A tryptophan, with an arginine just along the same strand, marks this site on the phage MuF C-terminal domain-containing protein from Paraburkholderia. The binder is a 72-residue minibinder whose first strand pairs with the target's backbone, while its helix rests on neighboring side chains.

Target sequence: MSRFVRFDLSVELTTELLRRHQTGRLAESDYRHQVLIGRFTKEALTVIDIPDRAVVTSVRLLVKIMEKHGLPPETVASLRELILKPVAVYESATERDSIVVVTIEMPDDSNPLLVTIRVDVPDSANKPNMHWMVSAYAKDDPEIVKRWEANGLLIWKREPMVKVTIDPAGQVEETATAESNT

Starting binder sequence: NKPPRTRYLQASTRFLPSGELLVTFTAREAPDAEPIITLTKTAPPNASPEEIAAINAEHKAIALRRLAERVR

Structure prediction before any mutation:
Amino acid sequence: MSRFVRFDLSVELTTELLRRHQTGRLAESDYRHQVLIGRFTKEALTVIDIPDRAVVTSVRLLVKIMEKHGLPPETVASLRELILKPVAVYESATERDSIVVVTIEMPDDSNPLLVTIRVDVPDSANKPNMHWMVSAYAKDDPEIVKRWEANGLLIWKREPMVKVTIDPAGQVEETATAESNT
Amino acid sequence: NKPPRTRYLQASTRFLPSGELLVTFTAREAPDAEPIITLTKTAPPNASPEEIAAINAEHKAIALRRLAERVR
């Protein structure tokens, strides 16, 4: 039996995968390889109430989101950081046992990403369950999250972080960090 | 005289399995750091945006008071 092989997500990987796909140099077995995206923080796991598992996806999905959804390789390589610092998390309206993670806005004026993750998916005998990213696309409907909230799907959301400076006399100077958080 | 301190404040809302909302306010020393202050309050699932904003404002006032005490 072949051993399970898992690649780490990087700009080098996403760029090479897209290049090989476009030149017909990926075999079907290559598309089934797993790519490690990362792990949720302890804080995120607590608010989402899911087990601590590796978050993975397939080469097939990465290529699909780069080619079909037009996400650049650099954006796709950033999924690790984006998933770990969500703006909001919802139950999926359409996908069983899944959550939708809303990410921060991209610096190039792109819309935020909606990332659907199927939670705690069995992979095979003798392997731990994993969280499986099954979709990623840019949000193109600004009202979709409002509809999800109206339907009771909200799990958690945050406001933009606010920077304050407090002097020894207790005076507070406030600077909004909305939309520019890194 | 001690130097001013920079802090990072954030409000969040979580929908609990019970159906209630959990309204949380954190203060951090850096954007990626663990919170040094965490305040929570529950609210009914039908709480209005104005009610949530009032909880957030009260939390912010409490957090700022505690942060000012630490700088003294």

Every structure and every verdict on binding here is computed from a model, not measured. Each mutant is made from the reference, the best design so far, and compared with it. Substitutions are always in the binder.

Binder R5, in the first strand, pairs its backbone with target I166, and K60, in the helix, forms a salt bridge with target E174. Is R5->Q/K60->R expected to increase the affinity of the binder for the target?

Prediction: No; no change is expected. Both interactions persist, plausibly because backbone pairing needs no particular side chain at position 5 and arginine preserves the charge at 60. The starting design remains the reference.

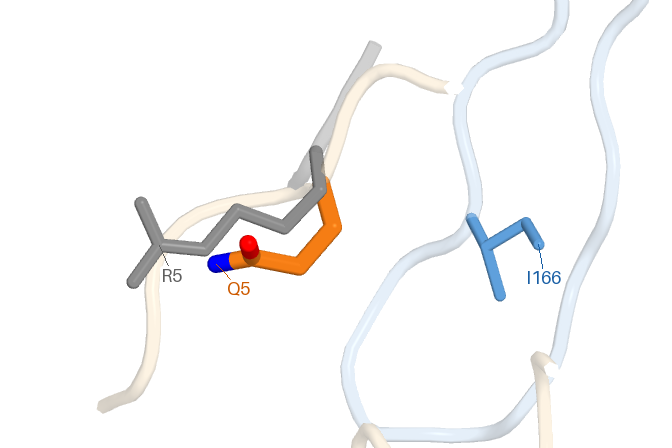
R5->Q beside target I166, with the old side chain in gray, the new one in orange and target residues in blue. Throughout, dashed lines are the polar contacts of just the one model drawn; a bond that most other predictions lack is treated as absent in the text.

Binder Q10, midway along the first strand, lies against target R158 and M161 and hydrogen-bonds to the backbone of E159. What would you expect Q10->K to do to the strength of binding, if anything?

Prediction: Probably weaken it greatly. The model finds no reliable placement for this mutant, which is dropped. A likely cause is repulsion between the lysine and target R158.

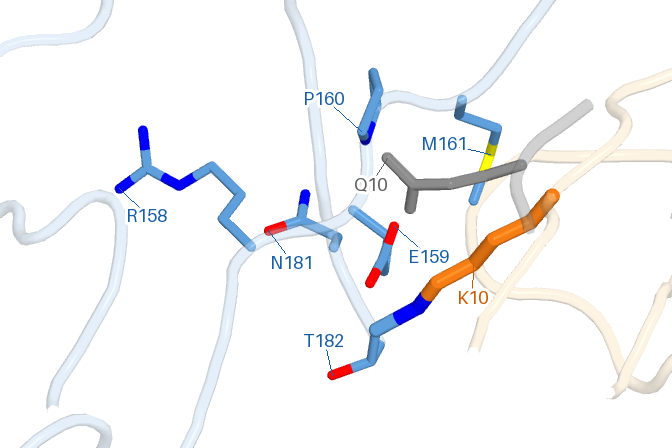
Q10->K with target R158, E159, P160 and M161.

In the same strand, binder L9 pairs with target V162 and touches V164, while binder F15 pairs with target I155 and touches L154. Statement: L9->K/F15->Y would impair recognition of the target. True?

Prediction: True, recognition is expected to be severely impaired. No dependable complex emerges, and the mutant is discarded. A charge against the nonpolar target V164 seems the likelier culprit, but the tyrosine may contribute.

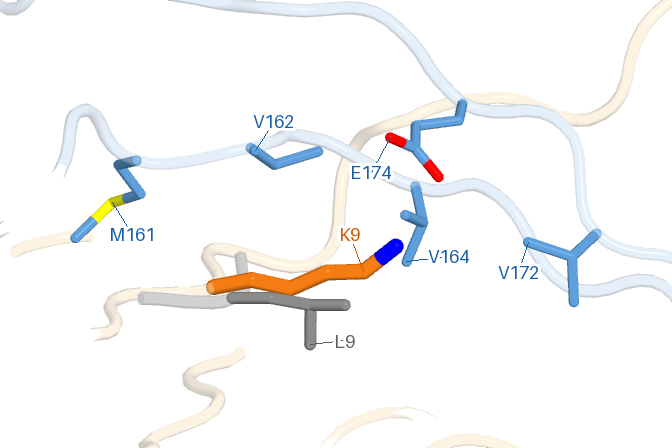
L9->K, overlaid on the reference pose, with target M161, V162, V164, V172 and E174.

Binder R5 meets target I166 through its backbone alone. What does R5->Y do to the strength of the complex?

Prediction: Nothing notable in the model. The tyrosine keeps the backbone hydrogen bond and also leans on target I166, but this extra contact at the strand's end apparently adds little. The reference stands.

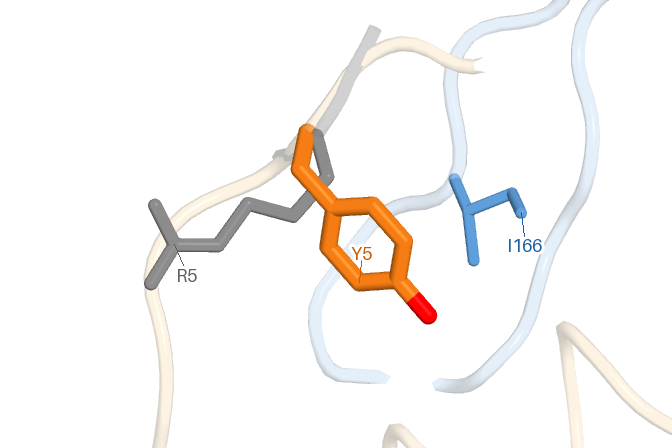
R5->Y beside target I166.

Binder A11 touches target E159 and pairs with its backbone, and its strand neighbor S12 sits against target W156 and R158. Is A11->P/S12->E expected to increase affinity?

Prediction: No; a decrease is expected. The proline retains the contacts with target E159, and the glutamate adds a hydrogen bond to target W156, so the contacts do not explain the loss. Proline generally fits strands poorly, though this pair alone cannot assign blame. The mutant is set aside.

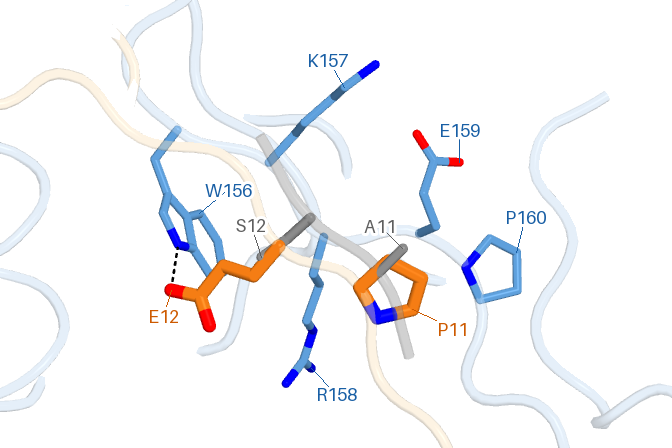
A11->P/S12->E with target W156, K157, R158, E159 and P160.

Binder R7, in the first strand, pairs with the backbone of target V164, whereas binder P45, in a loop, has no lasting contact with the target. What would you expect R7->W/P45->R to do to binding?

Prediction: Probably strengthen it. W7 keeps the pairing and lays its ring on target I166. R45 forms a salt bridge with target E91, and both touches G152 and hydrogen-bonds to its backbone. Among other shifts, binder T6 gains a hydrogen bond to target T165, and binder L64 leaves target V172. Nonpolar burial and the new charge pair could each help, and their shares are unknown. This mutant becomes the reference.

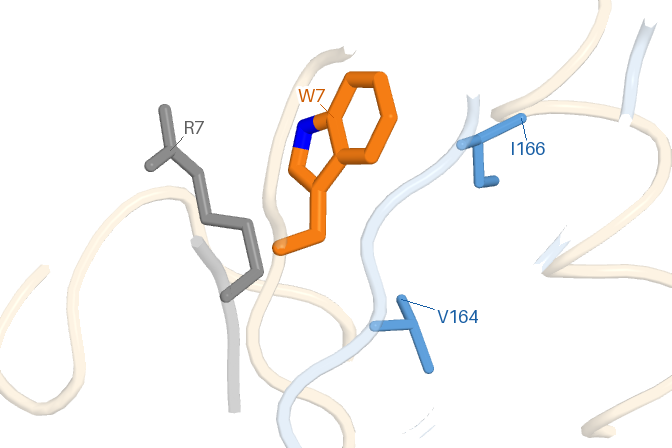
R7->W with target V164 and I166.

On the binder's helix, K60 pairs its charge with target E174, and L67 rests on target I166. Statement: K60->Y/L67->F would impair recognition. True?

Prediction: Not true; modelled recognition stays steady. Y60 touches target E174 and hydrogen-bonds to it, and F67 covers target V164 as well as I166. However, binder W7 loses target I166, and binder V71 loses target D167 and P168, so gains and losses may cancel. Neither substitution is kept.

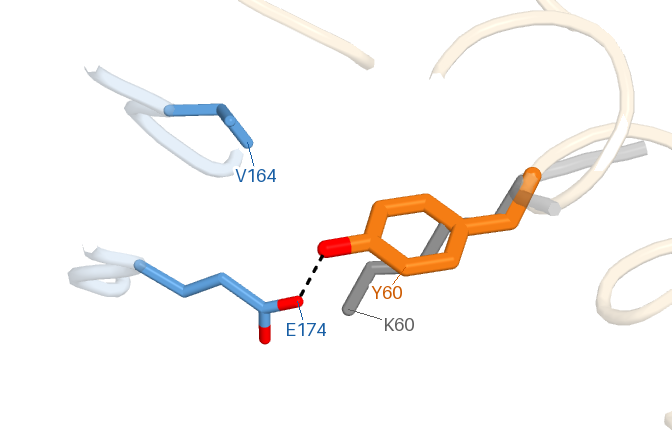
K60->Y with target V164 and E174.

Binder A11 is paired with target E159, and binder K60 is bridged to target E174. What does A11->P/K60->R do to the strength of the complex?

Prediction: Weakens it, by computation. Both positions keep their contacts, but farther along the strand binder T13 slips off target L154 and K157, while binder F15 picks up L154. Since K60->R is tolerated in an earlier mutant, suspicion falls on the proline, whose rigid ring and missing amide hydrogen may distort the strand. The reference is unchanged.

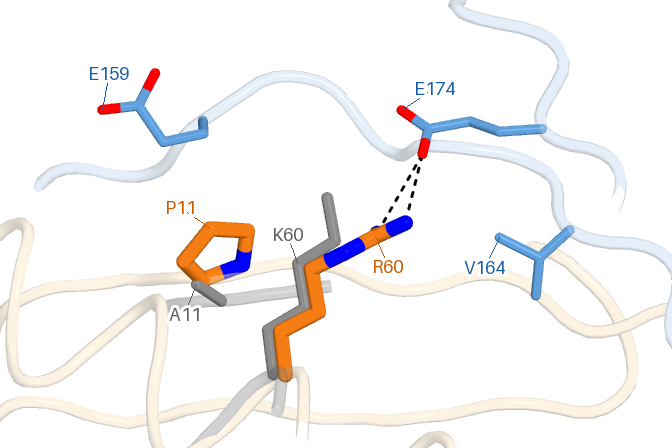
A11->P/K60->R with target E159, V164 and E174.

In the first strand, binder Y8 lies across target M161 and K163, and binder R14 only grazes target T46, V47, I155 and W156. Is Y8->R/R14->G expected to increase affinity?

Prediction: No; a decrease is expected. R8 keeps the tyrosine's partners but brings a positive charge close to target K163, and G14 just brushes target I155 and W156. Repulsion, a strand loosened by glycine, or both could be responsible. The mutant is not retained.

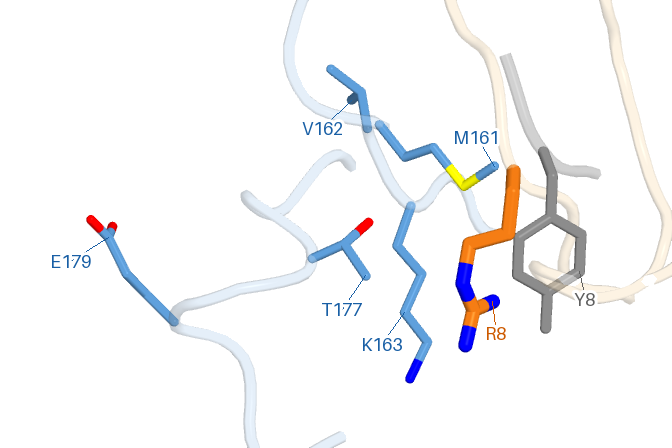
Y8->R with target M161, V162, K163, T177 and E179.

Binder P3, in the loop before the first strand, makes only glancing contact with target P168. What would you expect P3->A to do to binding, if anything?

Prediction: Probably nothing. Alanine is just as loosely engaged, which suggests a peripheral position. Binder P4 now meets target P168, and binder Y8 meets target T177, without evident benefit. The reference keeps its proline.

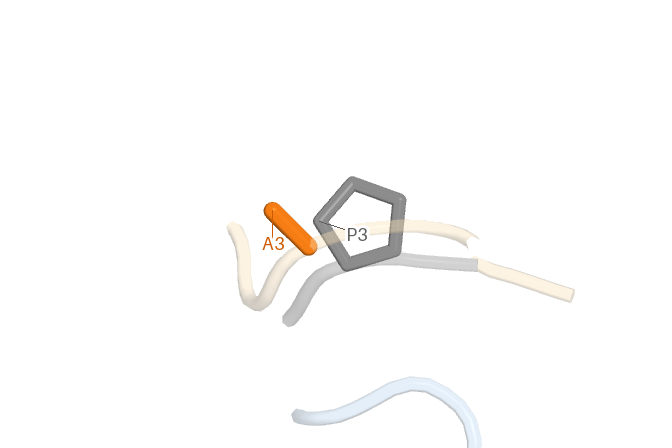
P3->A, with no target residue near enough to be drawn.

Binder L9 pairs with the backbone of target V162 and sets its side chain on V164. Statement: L9->I would impair recognition. True?

Prediction: Not true; recognition is expected to hold steady. Isoleucine preserves the pairing and touches both target valines. Set beside the mutant carrying lysine here, this is consistent with a preference for a nonpolar side chain, whatever its branching. Leucine stays.

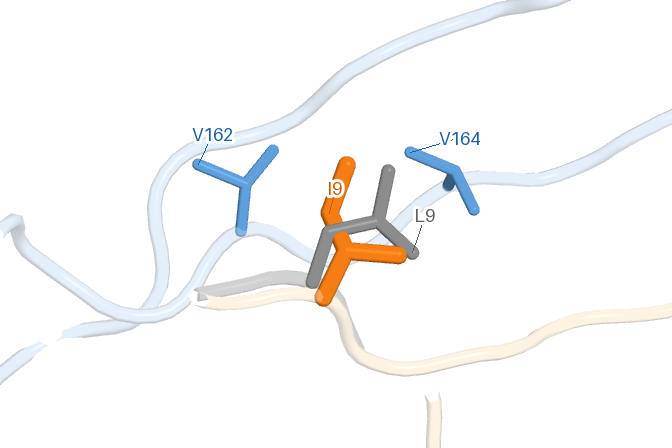
L9->I with target V162 and V164.

Near the end of the binder's helix, L67 touches target I166, and V71 touches target I166, D167 and P168. What does L67->V/V71->L do to the strength of the complex?

Prediction: Nothing notable is expected. The shorter V67 scarcely reaches target I166, while L71 stays on it but gives up D167 and P168. This end of the helix seems forgiving about exact fit. The reference carries on.

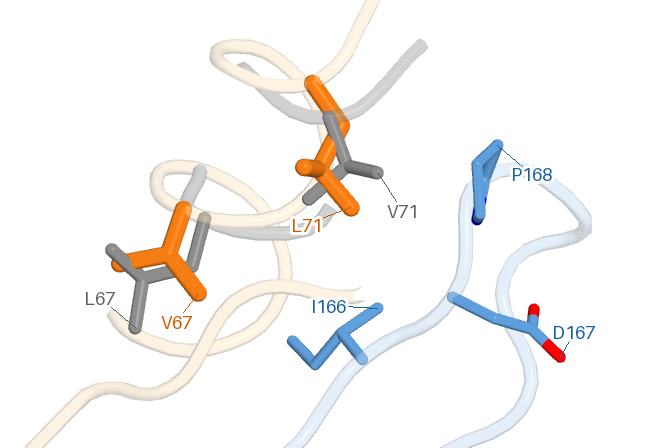
L67->V/V71->L with target I166, D167 and P168.

Binder T6, early in the first strand, rests against target K163 and hydrogen-bonds to T165. Is T6->D expected to increase affinity?

Prediction: No; no change is expected. Aspartate keeps both contacts and adds a salt bridge to target K163. The cost of shedding water, or aspartate's poor fit in strands, may offset that attraction. The substitution is not carried forward.

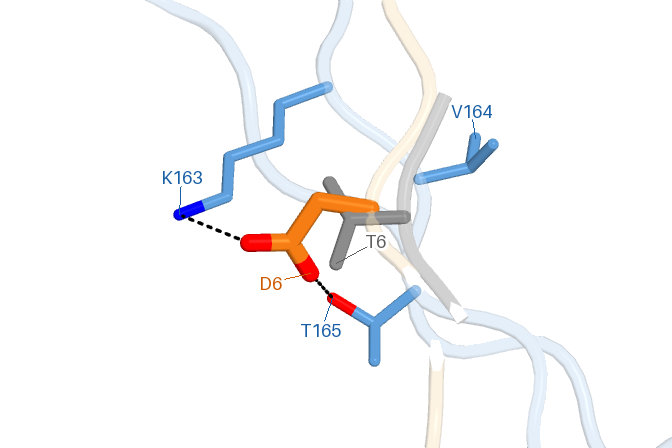
T6->D with target K163, V164 and T165.

Binder R14, late in the first strand, lightly skims target T46, V47, I155 and W156. What would you expect R14->E to do to binding?

Prediction: Probably weaken it. The glutamate settles against target W156, while binder R45 no longer nestles against target G152. These contacts hardly explain the decline, but the charge reversal may be unfavorable over a longer range. Arginine stays, and its removal may also matter in the earlier glycine mutant.

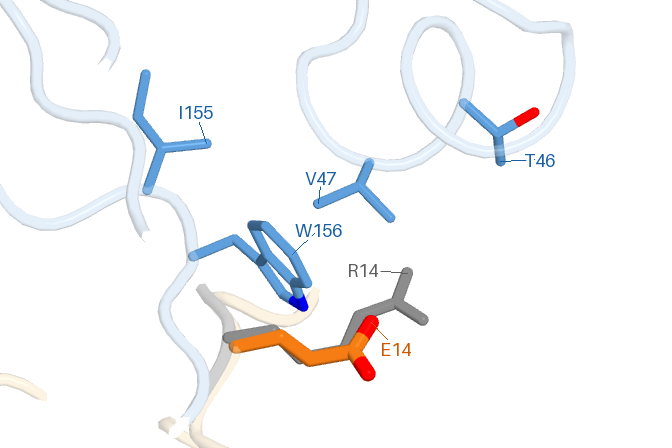
R14->E with target T46, V47, I155 and W156.

Binder Q10 touches target R158 and M161 and hydrogen-bonds to the E159 backbone, while binder V71 touches target I166, D167 and P168. Statement: Q10->D/V71->H would impair recognition. True?

Prediction: Not true; computed recognition stays steady. D10 retains only target M161, and H71 retains target D167 and P168. The glutamine's hydrogen bond thus looks dispensable, which supports charge as the trouble with lysine at position 10. The reference stands.

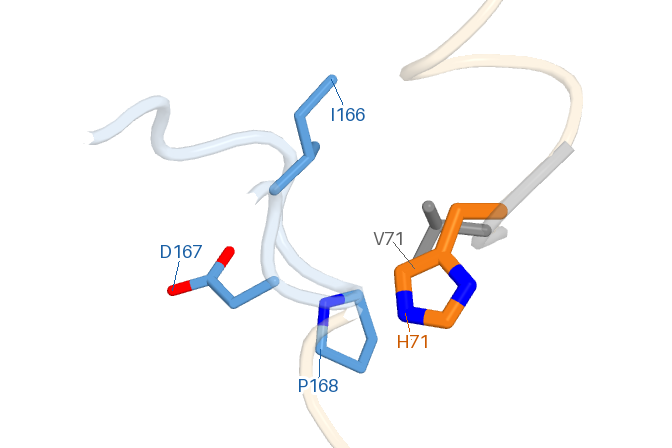
V71->H with target I166, D167 and P168.

In the reference, binder S12 sits in the paired strand against target R158. What does S12->E do to the strength of the complex?

Prediction: Strengthens it, in the model. The glutamate forms a salt bridge with target R158, lies along W156 and hydrogen-bonds to it. Its length and negative charge probably let it serve both residues as serine cannot. This also points to proline as the liability in A11->P/S12->E, although that mutant has a different background. The S12->E mutant becomes the reference.

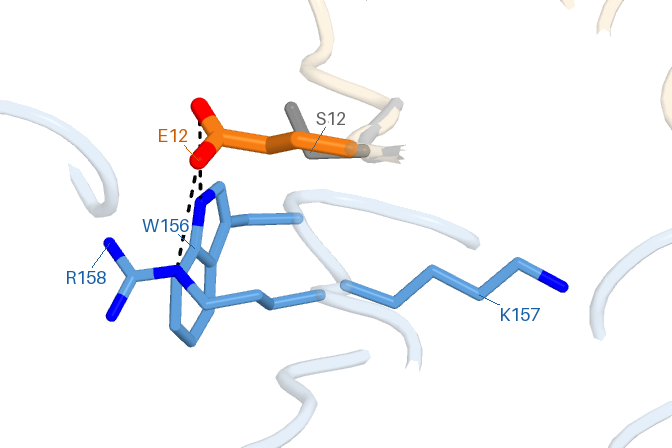
S12->E with target W156, K157 and R158.

The best design overall carries R7->W/S12->E/P45->R. It is predicted to bind far better than the start, with a confidently modelled interface.

Final binder sequence: NKPPRTWYLQAETRFLPSGELLVTFTAREAPDAEPIITLTKTAPRNASPEEIAAINAEHKAIALRRLAERVR

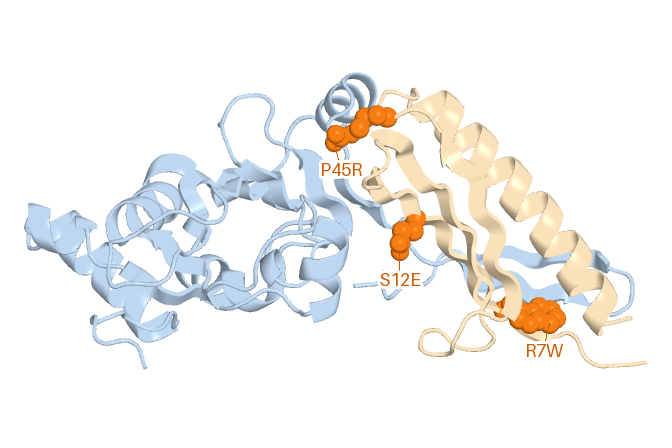
The whole final complex, with the target in pale blue, the binder in pale orange and side chains that differ from the start as orange spheres.

What does this target want from a binder? The predictions favor a regular strand, binder positions 5 to 15, paired with the target's backbone from I166 to I155. The clearest side-chain gain is glutamate at 12, facing target W156 and R158. Tryptophan at 7, over target I166, and arginine at 45, reaching target E91, are favored as a pair. Leucine or isoleucine suits position 9 beside the target's valines, and tyrosine at 8, alanine at 11 and arginine at 14 appear worth keeping. Binder positions 3, 5, 6, 60, 67 and 71 tolerate the alternatives tried without gaining from them.

The predictions disfavor lysine at 10 and glutamate at 14. On the less direct evidence of paired substitutions, they also argue against proline at 11, positive charge at 8 or 9, and possibly glycine at 14.